The binder covers a mostly helical surface of an HTH cro/C1-type domain-containing protein from Lactobacillales, where aromatic and methionine side chains lie among glycines and basic residues. All structures and binding outcomes here are computed predictions, and none has been measured.

Target: MRRVGGYGKVSGFRYMAHMTQKQMAKYLGVTVATYSSKERGINQFNDKEKLEMRTLFRNKIDKNLTIDEIFFDAGYAKIRKEEVAK

Starting design, an 89-residue minibinder: MSLEEFRRKYREYARLFSEYVERDERGEPVEDLLRRIRELEREIGPQAALRFRVRFFEAKYYGVDVKDKILEDPEVAERVLDEVRRRAQ

Predicted starting complex, target first:
């Protein structure tokens, strides 16, 4: 099965960070509608937004999170093998 | 809080958080769930709550069927509760 673009796991990171779409939109300085469309993969996050989201997620989830892990499917598998904390 | 009470609240947190994600994905109202979830997070501690959310994510998005050690192993639950107690103040 092939996924067509998009950020299917970004919502998962938002859930892990205990954030609503409204809170994410406020953090990035965009409307809720704009954030929602980007999270669903309809539009893309730009580089600045990706870096800001990584900062947020590092602070709330794991200080070592990378852009690959958040926005690209293959990145997270590397962390899973090294697994966090016990 | 006792170990038994901690495990009971952790189990309830897990159930409510799973429901919250499902409702949010369906576009359904979640405000009541979020309120209760945040109350439980304060009671079980942000570290235990985050531990669950990470495992939930791995199960949902990567198909990893890893037993939740807080629910399965009382010794693990006790170590987590001790850590929660140290950080609760």

Each design makes one swap in the running best, initially the starting binder. A swap carries forward only if predicted binding improves.

## Design 1: L34P

Binder Leu34, in helix 2, grazes target His18 and Thr20. Does L34P damage binding?

It does; predicted binding suffers, and the binder cannot be placed reliably. Since leucine makes so little contact, the likely cause is proline disrupting the helix.

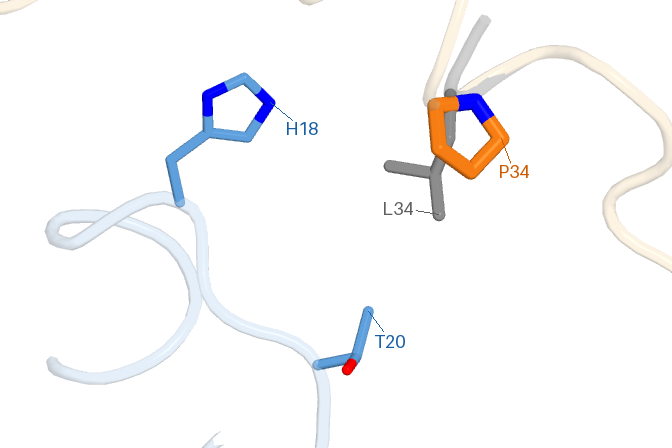
L34P, laid onto the earlier design's pose, with the old side chain gray, the new one orange, and target His18 and Thr20 blue. In every panel, a dashed line is a polar contact in that particular model; the description keeps to bonds found in a majority of the models.

## Design 2: F57E

Binder Phe57, in helix 3, nestles against target Lys9, Gly12, Phe13, Met16 and Tyr76. Which binds more strongly, F57E or the running best?

The running best, by a wide predicted margin. The variant's position is uncertain, probably because a charged carboxylate suits this largely nonpolar hollow poorly.

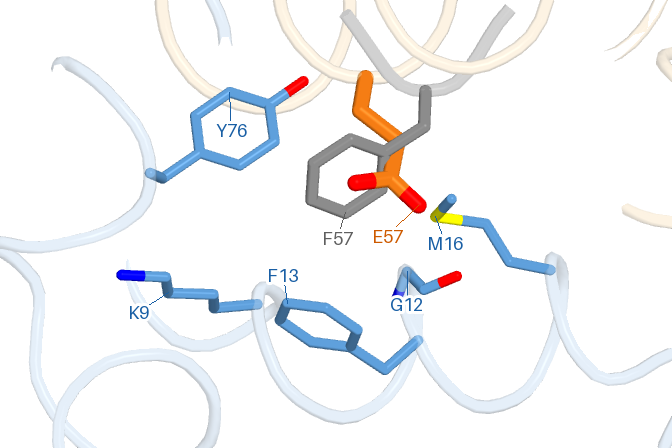
F57E with target Lys9, Gly12, Phe13, Met16 and Tyr76.

## Design 3: V21Y

Binder Val21, in helix 1, rests against target Tyr15. Would V21Y be expected to raise or lower binding?

Lower it sharply, the prediction says. No dependable binding arrangement emerges, and the tyrosine ring may be too bulky here.

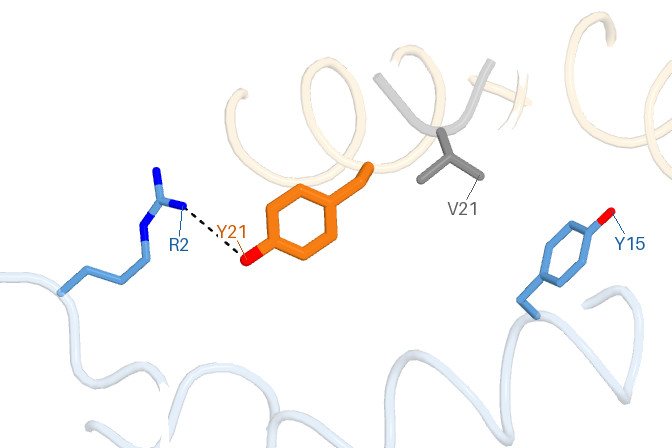
V21Y with target Arg2 and Tyr15.

## Design 4: V21T

Binder Val21 offers target Tyr15 a small, branched side chain. Does V21T make a weaker binder?

Not weaker, just about equivalent in prediction, so valine stays. Threonine keeps the Tyr15 contact, probably because it shares valine's shape. Elsewhere, binder Glu58 loses its salt bridge to target Arg80 and meets Ile79, while binder Tyr62 gains a hydrogen bond to target Tyr76's backbone.

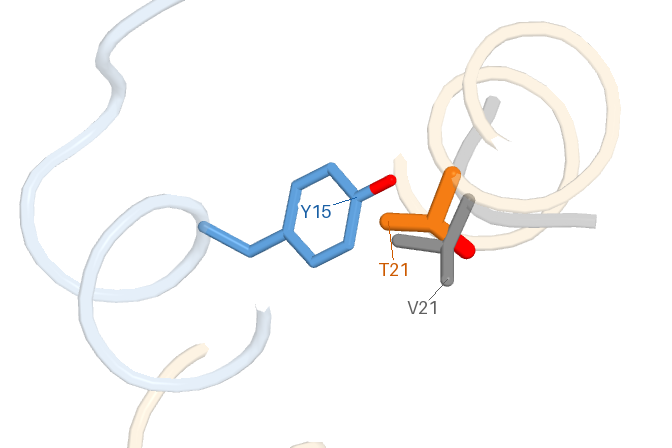
V21T with target Tyr15.

## Design 5: V21A

V21A trims the same binder valine beside target Tyr15. Is binding up, down or flat?

Predicted binding is far down, with no trustworthy placement. Alanine probably falls short of Tyr15; together, the swaps here suggest a need for valine's size and shape.

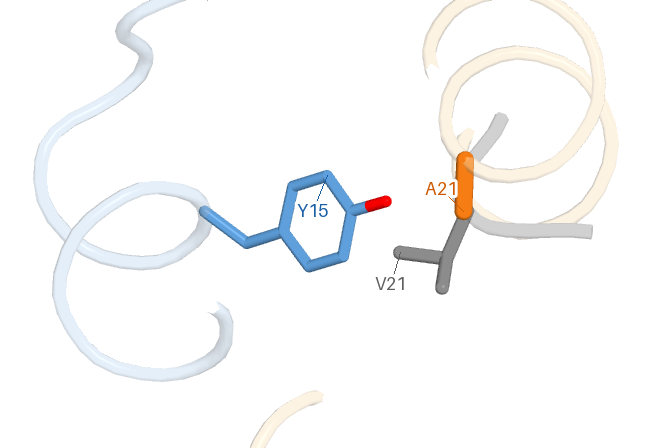
V21A with target Tyr15.

## Design 6: D24Y

Binder Asp24, in helix 1, forms a salt bridge with target Arg14 and both touches and hydrogen-bonds to Tyr15. Does D24Y harm binding?

It does; computed binding drops, and the docking becomes uncertain. Tyrosine cannot form the salt bridge and may be too large to preserve the hydrogen bond.

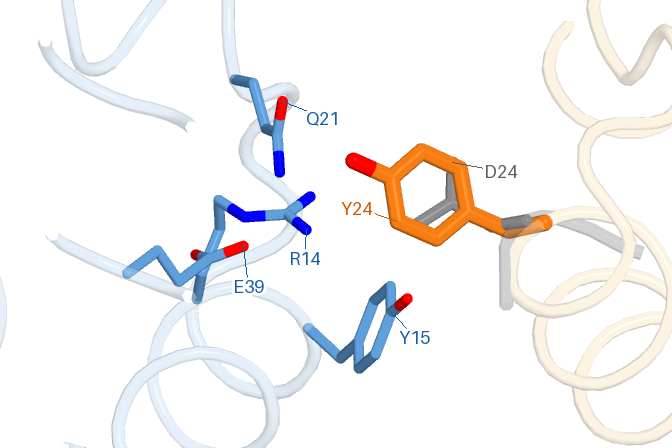
D24Y, laid onto the earlier design's pose, with target Arg14, Tyr15, Gln21 and Glu39.

## Design 7: Y20W

Binder Tyr20, in helix 1, leans on target Tyr15. Which binds more strongly, Y20W or the running best?

The variant is predicted to be stronger and becomes the running best. Tryptophan keeps Tyr15 and also reaches target His18 and Met19, so its larger ring system probably buries more surface.

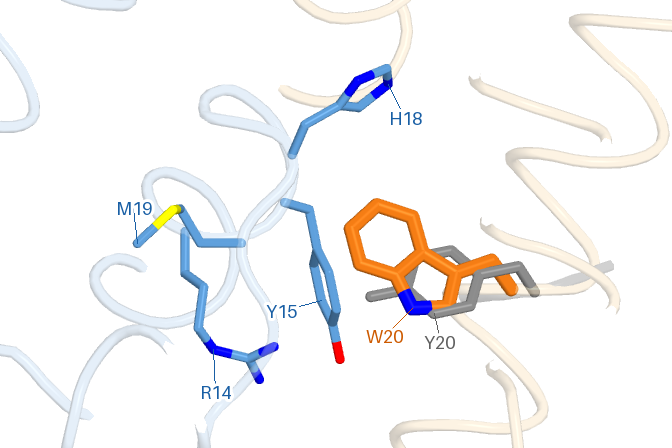
Y20W with target Arg14, Tyr15, His18 and Met19.

## Design 8: E58Q

Binder Glu58, in helix 3, lies against target Arg80 and forms a salt bridge with it. Should E58Q raise or lower binding?

Raise it, as modelled, and the swap joins Y20W in the running best. Glutamine settles against target Ile79 instead. The salt bridge seems dispensable, perhaps because a neutral amide of similar length is easier to shield from water.

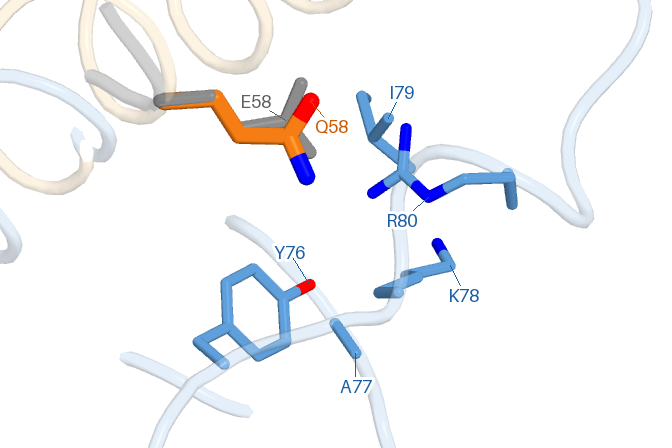
E58Q with target Tyr76, Ile79 and Arg80.

## Design 9: F57Y

Binder Phe57 now sits among target Gly12, Phe13, Met16 and Tyr76. Might F57Y weaken binding?

Predicted binding is about equal, and phenylalanine stays. Tyrosine keeps the same partners, while binder Tyr62 gains a hydrogen bond to target Lys9. The aromatic ring appears to be what matters.

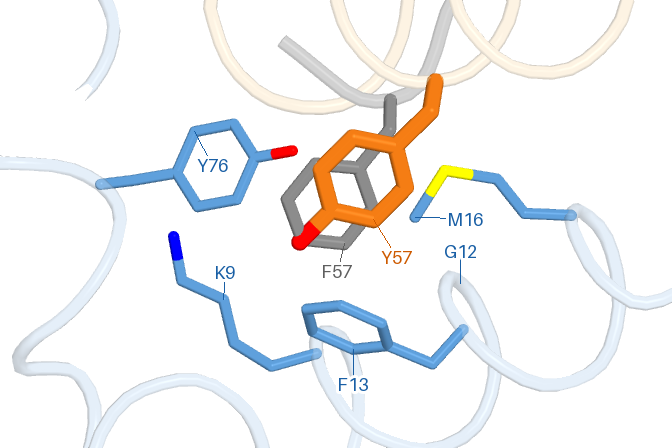
F57Y with target Lys9, Gly12, Phe13, Met16 and Tyr76.

## Design 10: R38V

Binder Arg38, in helix 2, only brushes target His18 and Gln23. After R38V, is binding up, down or flat?

Down, by prediction. Valine still skims His18, and binder Tyr13, Phe17 and Leu34 gain contacts with that histidine. The contacts do not explain the loss, though valine's lower preference for helices may contribute.

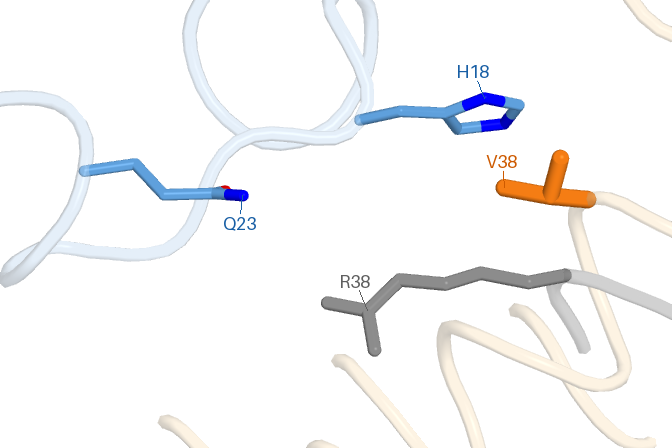
R38V with target His18 and Gln23.

## Design 11: E25A

Binder Glu25, in helix 1, makes glancing contact with target Tyr15. Does E25A damage binding?

It does; modelled binding suffers. Alanine touches Tyr15 just as lightly, so the contacts offer no explanation.

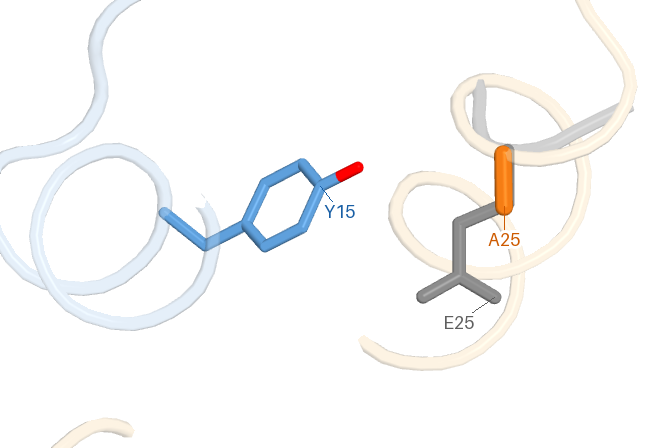
E25A with target Tyr15.

## Design 12: R51F

Binder Arg51, in helix 3, lies against target Val84. Which binds more strongly, R51F or the running best?

Neither; the predictions look equivalent, and arginine stays. Phenylalanine finds no lasting target partner, while binder Glu25 gains firmer contact with target Tyr15. Touching Val84 from this position seems optional.

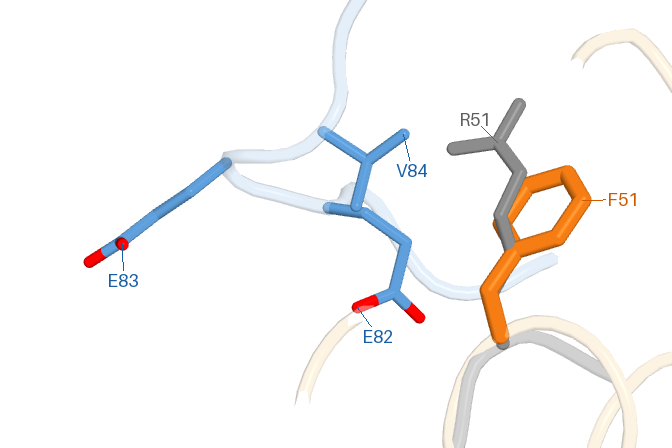
R51F with target Glu82, Glu83 and Val84.

## Design 13: R53Q

Binder Arg53, in helix 3, hydrogen-bonds to target Met16's backbone and presses against Met16 and His18. Would R53Q raise or lower binding?

It is expected to lower it greatly. Glutamine still touches Met16 but loses the hydrogen bond and His18. The binder shifts, gaining other contacts with target Tyr15 and His18, while its Trp20, Leu50 and Val54 leave target Met19, Ile61 and Met16, respectively. Arginine's long reach probably anchors the alignment.

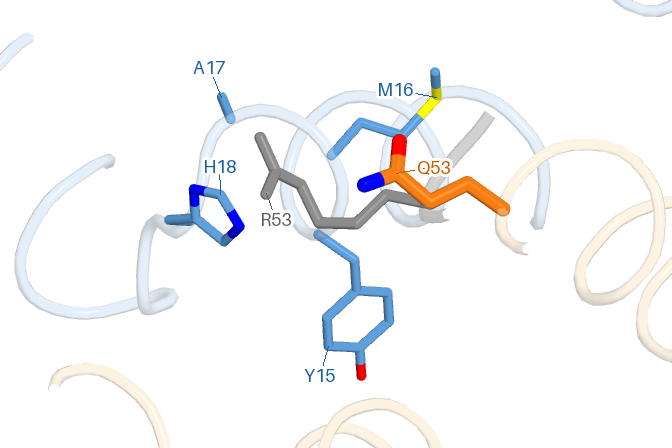
R53Q with target Tyr15, Met16, Ala17 and His18.

## Design 14: R51I

Binder Arg51 still rests on target Val84. Does R51I make a weaker binder?

Yes, far weaker in prediction. Isoleucine has no consistent target contact. Binder Leu50, Val54 and Gln58 part from target Ile61, Met16 and Ile79, respectively, though hydrogen bonds to target His18 appear. Since phenylalanine gives up Val84 harmlessly, isoleucine's branching near the backbone may be unsettling helix 3.

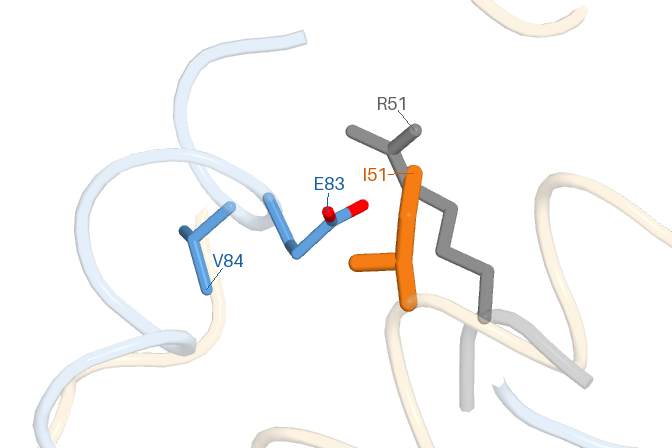
R51I with target Glu83 and Val84.

## Design 15: Y62L

Binder Tyr62, in helix 3, contacts target Lys9 and Gly75 and hydrogen-bonds to Tyr76's backbone. Does Y62L send binding up, down or neither?

Up, as computed, and the swap carries forward. Leucine loses the hydrogen bond but fits against target Lys9 and Tyr76. Compact nonpolar packing may suit the lysine's carbon chain and the tyrosine ring better.

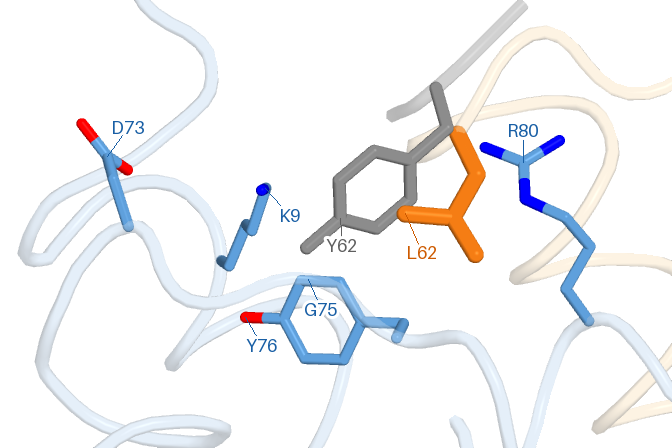
Y62L with target Lys9, Gly75 and Tyr76.

## Design 16: Y61T

Binder Tyr61, in helix 3, covers target Gly12. Does Y61T hurt binding?

It does; predicted binding falls steeply. Threonine merely grazes target Lys9, and the binder shifts: its Phe57 trades target Phe13 for Tyr15, and its Leu62 trades target Tyr76 for Ala77. A broad ring probably fills the space above glycine as threonine cannot.

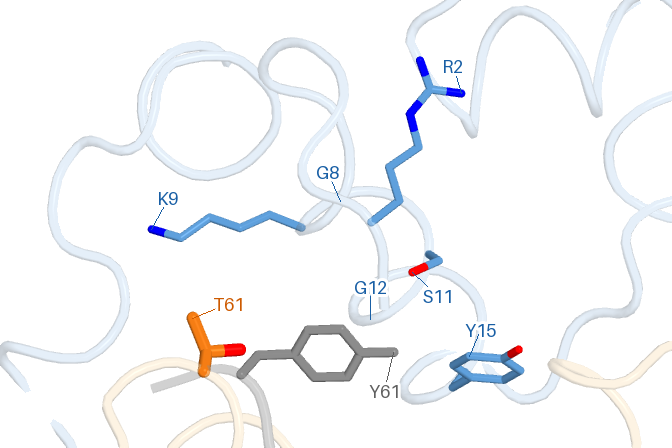
Y61T with target Gly8, Lys9, Ser11 and Gly12.

## Design 17: Q58D

Binder Gln58 now hydrogen-bonds to target Ile79's backbone and lies along Arg80. Which binds more strongly, Q58D or the running best?

The running best is predicted to be far stronger, and the variant has no reliable placement. Aspartate is shorter than both glutamine and glutamate, and its carboxylate cannot donate a hydrogen bond, so reach and charge may both count against it.

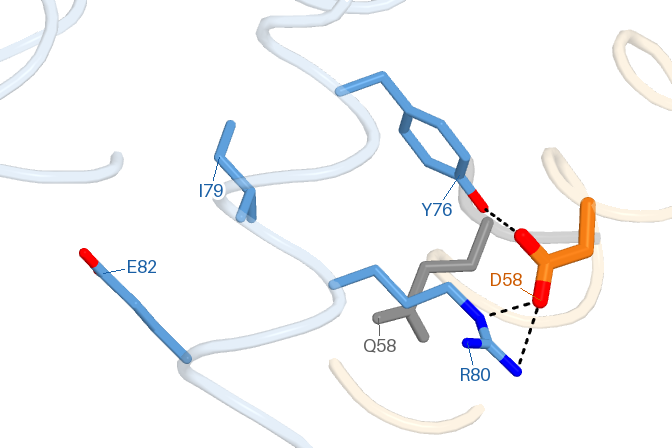
Q58D with target Tyr76, Ile79, Arg80 and Glu82.

## The best design

The overall best combines Y20W, E58Q and Y62L. It is predicted to bind far better than the start, with a confidently modelled interface.

Final sequence: MSLEEFRRKYREYARLFSEWVERDERGEPVEDLLRRIRELEREIGPQAALRFRVRFFQAKYLGVDVKDKILEDPEVAERVLDEVRRRAQ

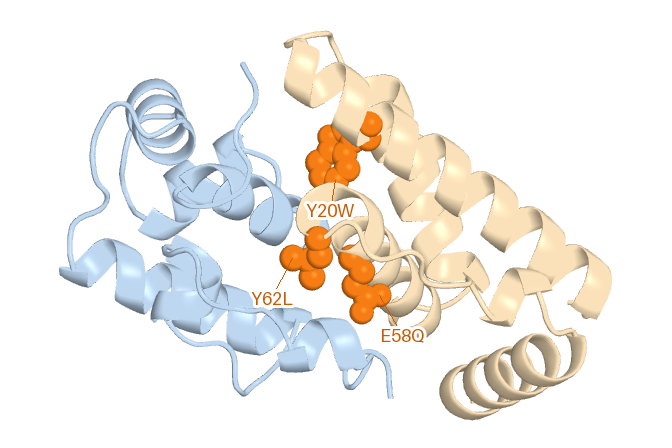
The final complex, with the target pale blue, the binder pale orange, and the side chains changed by Y20W, E58Q and Y62L as orange spheres.

## What this target wants

The predictions favor a binder whose helix 1 gathers around target Tyr15, with a large aromatic at position 20 that also reaches target His18 and Met19, a valine-shaped residue at 21, and aspartate at 24 to pair with target Arg14.

On binder helix 3, they favor arginine at 53 to reach target Met16's backbone and aromatic rings at 57 and 61 around target Gly12. Neutral glutamine suits position 58, beside target Ile79 and Arg80, and nonpolar leucine suits 62, against target Lys9 and Tyr76.

They argue against proline at binder position 34, a carboxylate at 57, a much larger or smaller residue at 21, tyrosine at 24, and shorter side chains at 53, 58 or 61. Even the margins need care, since R38V, E25A and especially R51I all lower predicted binding.